Interviewer: The target is a bacterial CdiA-CT RNase A domain-containing protein from Actinomycetes, possibly just one domain of it: MDRYDRLGDEPPRFTIAGNDRAHGDIGAHTIDRHSPDIPLPRDPGAKTVEGRIYGDTGWDRPESWSYRWTDPSVMNRTVRDYVRDNWEAIRSDLAMFDTHEGRFDARHRVGEGYYNSGMYGAGPRAARYAETSFVVVRIKVVPGSDPPQPFIVTAFPSGLL

The starting design is a 63-residue minibinder: MIELSEERKEKIRLFARRLVPDITEEEIEQVIEIMIKHGIDPSDENDLFEKVFEIIEYVRLNR

The predicted pose of the binder on its target:
């Protein structure tokens, strides 16, 4: 059976938390970066959504965007619905390239956070609050899995473009 | 400042077009210019994917 057939007709079932627990060692990081439990406003001594704009405690580096999911139910339903509704295209990408990347409009508020309206790179940064209905997702196949096992590398609310 | 191979530039274009289907060639060139100027070329493909998107969002929100 080719790889497309072995991925199966039925979309995988998952929770994001379960996915990240199972696959954190190979890069799954949605909860770590986008959990609805991460506090929003900056506190430089703590991990916060705004703090990511500046590279505060809990973050590896500053980023120009930092968003969290509004709540766990929205997170899980939104990503499951995308995978279900697009499974044939995702399955094709995974079979051919071991990876799938997508950006979609959930058509309702899914996330909130901050973007950097200041300087990129060195220089003053300026976090500004935003909400979003858009999601970016990256899905891969667990290396060496047989049958091929899909997993969510990341699924995060993204800014409006 | 760094140099990016044509192969790396094509990967950046691929990610950009998949993430933002209406992205313009000018916007892609701006992403590439920012990456070159700030020395951004992560070897890990997940990091590249996320960085490309980060820079697109920055370009669009600050034009």
């Amino acid at each position: 059976m080719d790889r497309y057939d072995r991925l199966g007709d039925e979309p995988p079932r998952f929770t994001i938390a379960g996915n990240d627990r199972a696959h954190g060692d190979i890069g799954a990081h949605t909860i770590d970066r986008h959990s609805p439990d991460i506090p929003l406003p900056r506190d430089p001594g703590a991990k916060t959504v705004e703090g990511r704009i500046y590279g505060d405690t809990g973050w590896d580096r500053p980023e120009s965007w930092s968003y969290r999911w509004t709540d766990p139910s929205v997170m899980n339903r939104t990503v499951r619905d995308y995978v279900r509704d697009n499974w044939e295209a995702i399955r094709s990408d995974l079979a051919m390239f071991d990876t799938h990347e997508g950006r979609f409009d959930a058509r309702h508020r899914v996330g909130e956070g901050y973007y950097n309206s200041g300087m990129y790179g060195a220089g003053p940064r300026a976090a500004r609050y935003a909400e979003t209905s858009f999601v970016v997702v990256r899905i891969k196949v667990v290396p060496g899995s047989d049958p091929p096992q899909p997993f969510i590398v990341t699924a995060f609310p993204s800014g409006l473009l | 400042m760094i140099e990016l191979s044509e192969e790396r530039k094509e990967k950046i274009r691929l990610f950009a077009r998949r993430l933002v289907p209406d992205i313009t060639e000018e916007e892609i060139e701006q992403v590439i210019e920012i990456m070159i100027k700030h020395g951004i070329d992560p070897s890990d493909e997940n990091d590249l994917f996320e960085k490309v998107f980060e820079i697109i969002e920055y370009v669009r929100l600050n034009r």

Where do they meet?

Designer: The binder's third helix lies across the target's strands and neighbouring loops. There the target offers a hydrophobic patch of Trp65, Val136 and Phe156, a loop carrying Tyr120, and charged residues including Arg33, Glu101 and Arg138. All structures and effects here are computed predictions, with no binding measured.

Interviewer: The first round is V20Y, in a binder loop. What happens?

Designer: It is expected to enhance affinity greatly, and becomes the running best. Val20 rested against target Leu161, whereas tyrosine lies along target Arg103 and hydrogen-bonds to it. Its longer reach and polar tip probably suit that arginine.

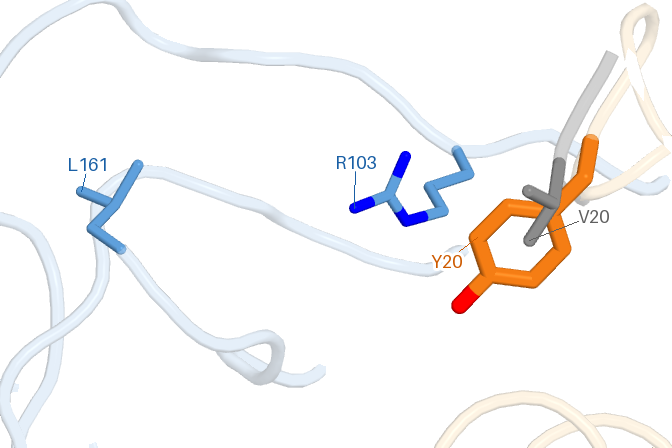
V20Y with target Arg103 and Leu161, showing the old side chain in gray, the new in orange and target residues in blue. Dashes in these pictures mark polar contacts in a single prediction; the description keeps to bonds found in a majority of the models.

Interviewer: What about F15D+F53Y?

Designer: The pair is expected to reduce affinity and is dropped. In helix 1, Phe15's contact with target Glu101 gives way to a salt bridge from Asp15 to target Arg138, while binder Glu45 loses its own bridge to that arginine. In helix 3, Tyr53 stays on the hydrophobic patch and adds a hydrogen bond to the target's Gly159 backbone. Neither mutation can be blamed alone.

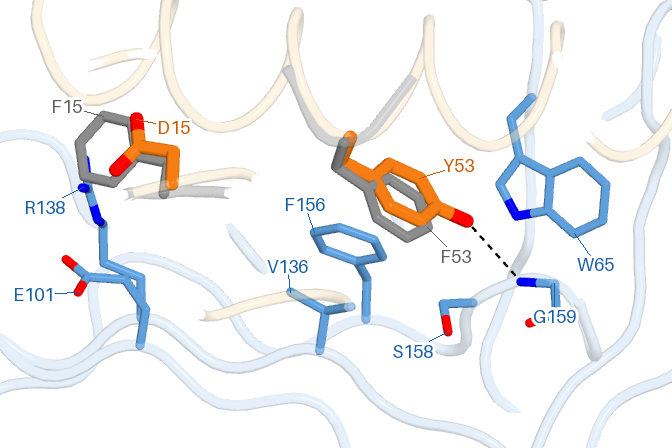
F15D+F53Y with target Trp65, Glu101, Arg138 and Gly159.

Interviewer: And L19Y+E54N?

Designer: A large reduction in affinity is expected. Leu19 touched target Val136, and Glu54 hydrogen-bonded to target Ser64 while lying against Trp65 and Tyr120. The mutant cannot be placed reliably, so its contacts offer no explanation.

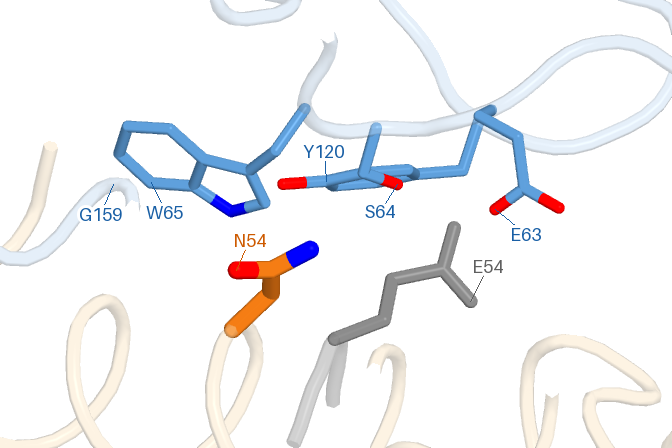
E54N with target Ser64, Trp65 and Tyr120.

Interviewer: How does E45W fare, in helix 3?

Designer: It is expected to reduce affinity sharply. Glu45 formed a salt bridge with target Arg138, which the bulky, neutral tryptophan only grazes.

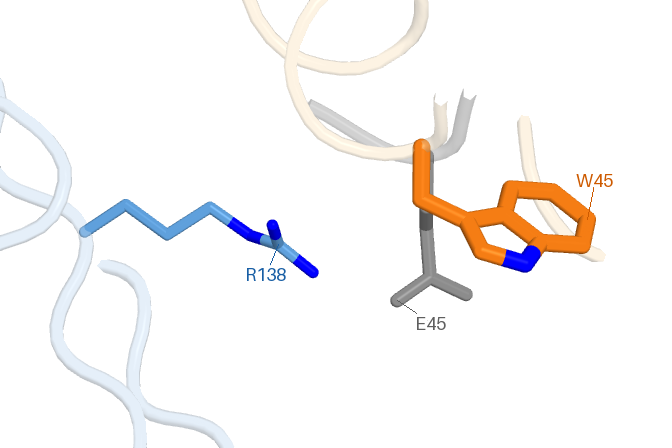
E45W with target Arg138.

Interviewer: And E45Y?

Designer: This is also expected to reduce affinity, though less severely. Tyrosine likewise gives up the bridge and hardly reaches target Arg138, so lost charge or added bulk may be responsible. The running best still carries only V20Y.

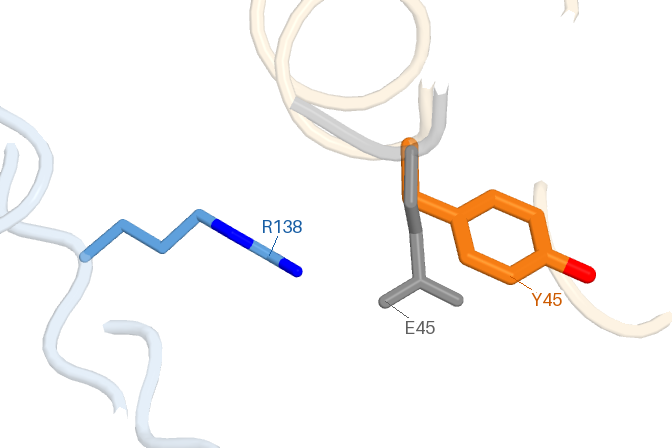
E45Y with target Arg138.

Interviewer: What does N46D+F53Y do?

Designer: Together they are expected to enhance affinity, and both join the running best. Asn46 hydrogen-bonded to target Arg138; Asp46 forms salt bridges with Arg138 and Lys140, a plausible match of acid to basic patch. Tyr53 keeps phenylalanine's packing and adds hydrogen bonds to target Ser158 and the Gly159 backbone. Neither mutation appears alone, so the credit belongs to the pair.

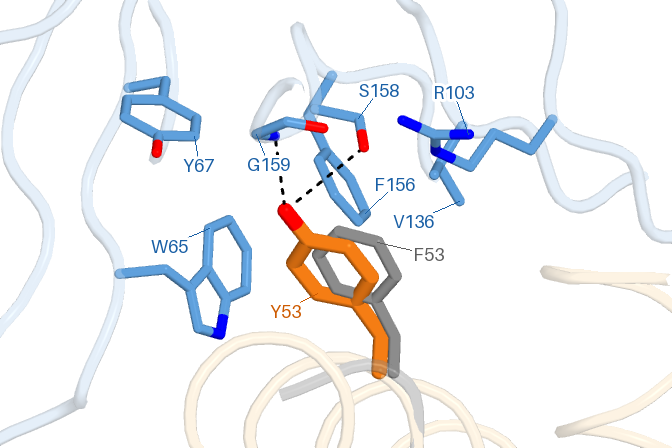
F53Y with target Trp65, Phe156, Ser158 and Gly159.

Interviewer: The next round is D46R+E50Q.

Designer: That is expected to reduce affinity greatly, and the binder shifts position. Arg46 loses the bridges to target Arg138 and Lys140 and lies against target Gly27 and His29. Gln50 touches target Phe156 but lacks Glu50's hydrogen bond to target His29 and salt bridge to target Arg33. Removing acids that face basic residues is the likely cost.

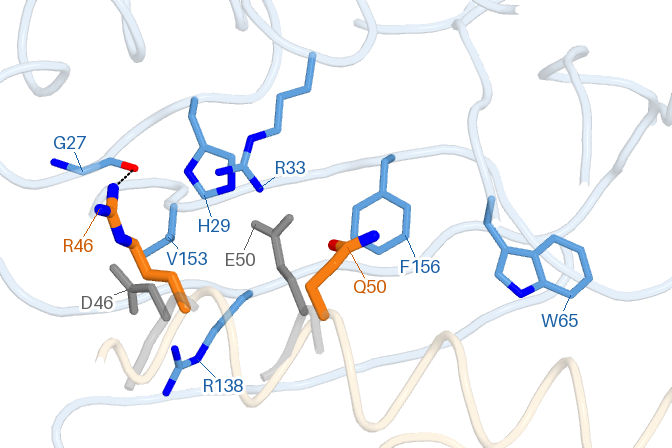
D46R+E50Q with target Gly27, His29, Arg33 and Arg138.

Interviewer: What about E45D?

Designer: Expected affinity is essentially unchanged, so Glu45 stays. The shorter aspartate only brushes target Arg138, which suggests the salt bridge itself is dispensable. The aromatic replacements may instead have suffered from their size or from removing negative charge nearby.

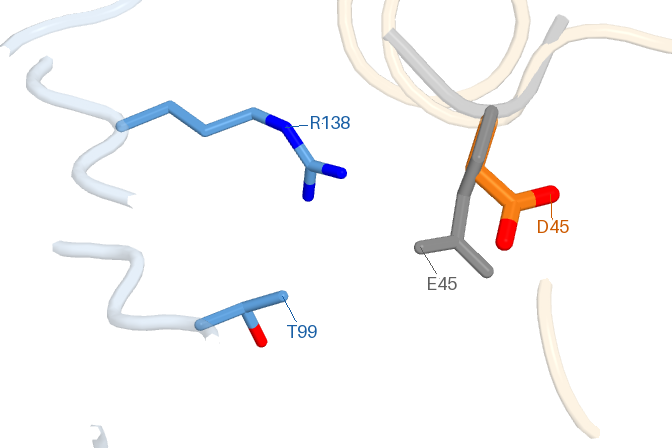
E45D with target Thr99 and Arg138.

Interviewer: And R18Y, in helix 1?

Designer: Affinity is expected to be much reduced. Tyrosine still touches target Glu101 but cannot reproduce Arg18's salt bridge to it, so the positive charge seems to matter.

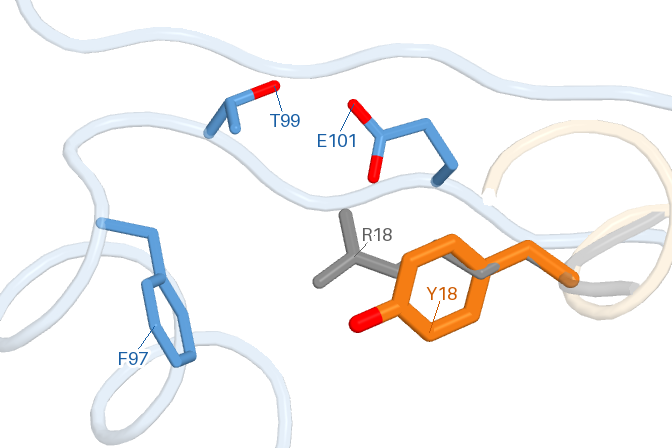
R18Y with target Phe97, Thr99 and Glu101.

Interviewer: How does D47N+E54F compare?

Designer: It is expected to reduce affinity. Asp47 had no stable partner, and Asn47 scarcely meets target Arg33. Phe54 removes a like-charge pairing with target Glu63 and rests on target Arg52, Glu63 and Trp65, but forfeits Glu54's hydrogen bonds to Tyr120 and the Ser64 backbone. Those bonds may outweigh the repulsion, though the mutations are not separated.

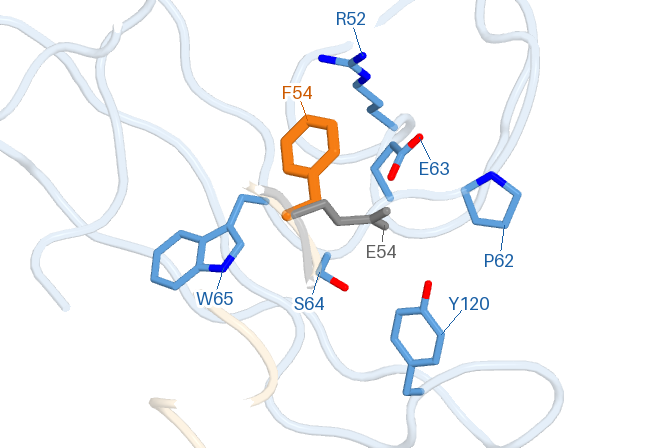
E54F with target Arg52, Glu63, Ser64, Trp65 and Tyr120.

Interviewer: What follows from I34L+Y58L?

Designer: Reduced affinity is expected. Ile34, in helix 2, leaned on target Tyr120, and Leu34 makes no lasting contact. Leu58 still reaches Tyr120 but loses Tyr58's packing against target Ser64 and Met119, along with its hydrogen bonds to the Gly118 and Tyr120 backbone. The pair probably leaves that loop less well covered.

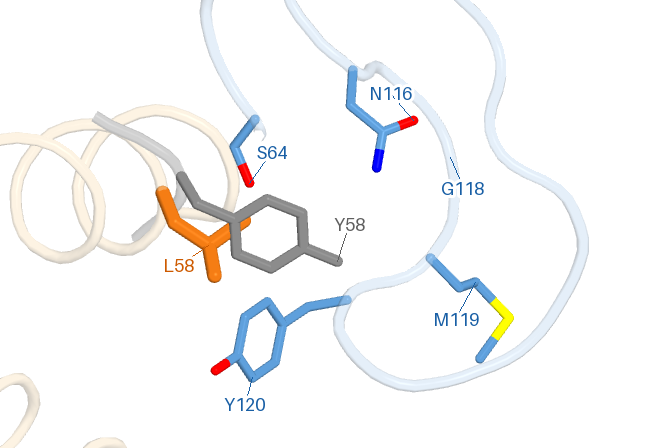
Y58L with target Ser64, Gly118, Met119 and Tyr120.

Interviewer: And Y58F alone?

Designer: It is expected to leave affinity about the same, and Tyr58 is retained. Phenylalanine loses the backbone hydrogen bonds yet still fits against target Ser64, Met119 and Tyr120. The ring therefore appears more important than the hydroxyl.

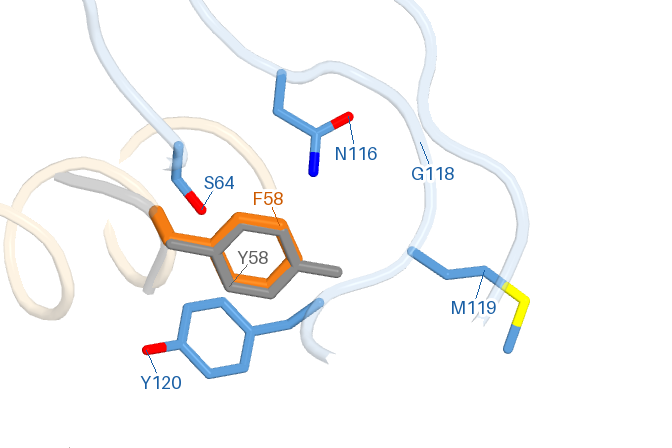
Y58F with target Ser64, Gly118, Met119 and Tyr120.

Interviewer: What happens with Y20A+D47E?

Designer: The pair is expected to enhance affinity and becomes the running best. Ala20 gives up tyrosine's contacts with target Arg103 and Leu161, while Glu47, longer than aspartate, reaches target Arg33 in a salt bridge. Binder Tyr53 and Ile56 also settle against Leu161. These gains may compensate for the tyrosine that helped earlier, but they do not show that alanine itself is beneficial.

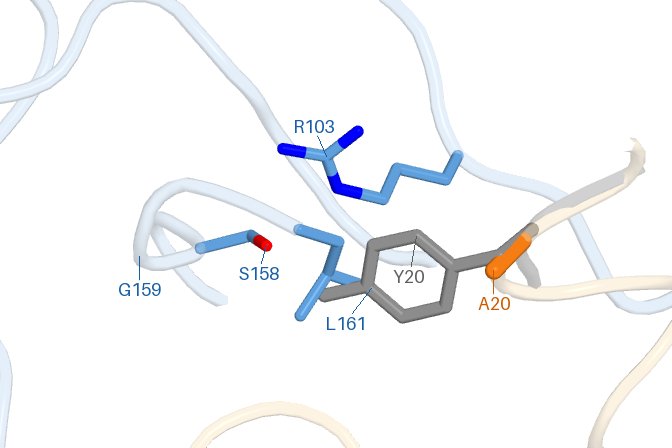
Y20A with target Arg103 and Leu161.

Interviewer: What about E57I, toward the end of helix 3?

Designer: It is expected to reduce affinity substantially. Isoleucine keeps contact with target Leu161 but loses Glu57's packing and hydrogen bond with target Tyr67. Binder Tyr58 also loses part of its hold on the nearby loop.

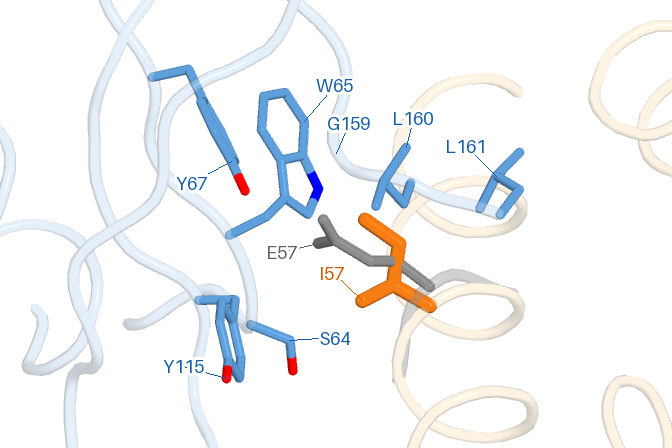
E57I with target Tyr67 and Leu161.

Interviewer: And F49Y+E57Y?

Designer: A steep reduction in affinity is expected. Tyr49 touches target Glu101, Val136 and Arg138 just as Phe49 did. Tyr57 keeps a hydrogen bond to target Tyr67 and adds contacts with Trp65, Tyr115 and Gly159. The contacts do not readily explain the loss, and either mutation could contribute.

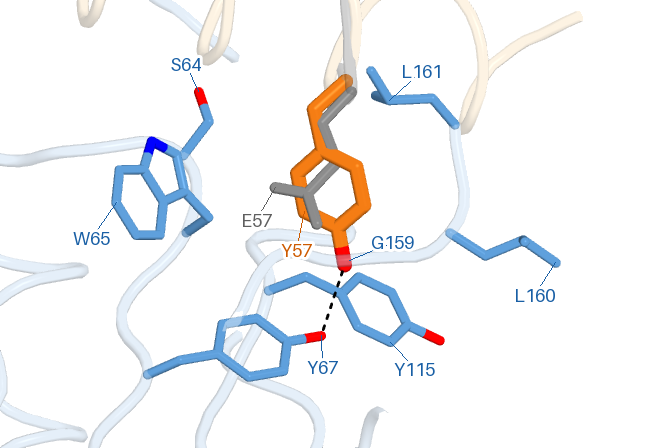
E57Y with target Trp65, Tyr67, Tyr115 and Gly159.

Interviewer: How does E57K fare?

Designer: It is expected to reduce affinity greatly. Lysine leaves target Tyr67, lies against Trp65, Gly159 and Leu161, and hydrogen-bonds to the Leu160 backbone. Every replacement at position 57 removes the acid and accompanies a loss of binder Glu50's contact with Trp65, so glutamate's charge or fit may help seat the helix.

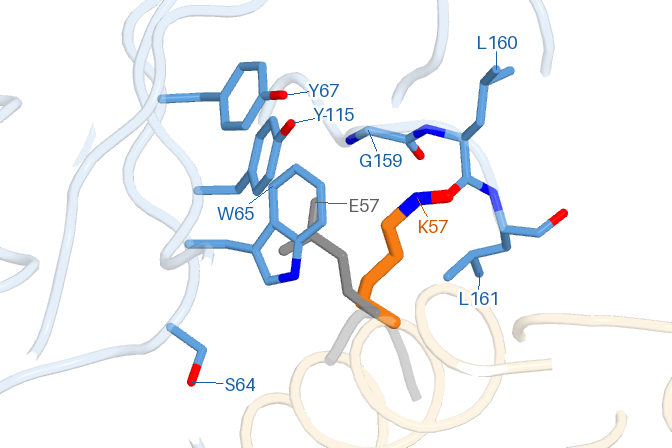
E57K with target Trp65, Tyr67, Leu160 and Leu161.

Interviewer: Which design is best overall?

Designer: The one carrying V20A+N46D+D47E+F53Y relative to the start. It is expected to enhance affinity greatly, and its interface is confidently predicted: MIELSEERKEKIRLFARRLAPDITEEEIEQVIEIMIKHGIDPSDEDELFEKVYEIIEYVRLNR

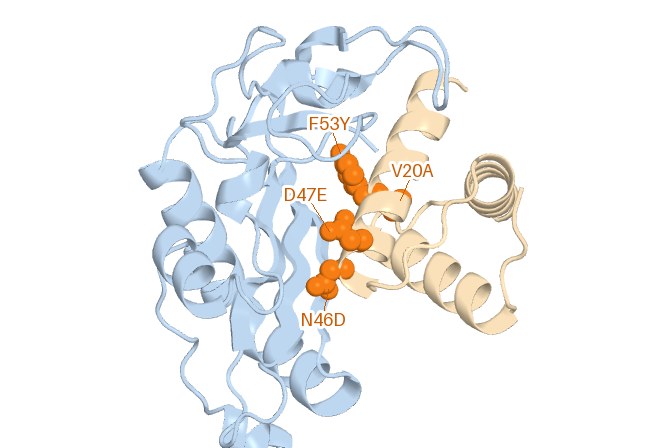
The final complex, with the target pale blue, the binder pale orange and side chains differing from the start as orange spheres.

Interviewer: So what does this target want from a binder?

Designer: The predictions favor a helix with aromatic rings flanked by acids. Binder Phe49 and Tyr53 cover the hydrophobic patch, while tyrosine or phenylalanine at 58, supported by Ile34, meets the target's Tyr120 loop. Binder Asp46 faces target Arg138 and Lys140, and binder Glu47 and Glu50 face target Arg33, although the evidence for these acids and for Glu54 comes from paired mutations.

Single mutations argue most directly for arginine at 18 opposite target Glu101, glutamate at 57 beside target Tyr67, and either acid at 45. Tyrosine improves on valine at 20, but the best design manages without it. The predictions disfavor bulky aromatics at 45, losing the positive charge at 18, and trading the interface acids for neutral or basic side chains, even when the replacement makes new contacts.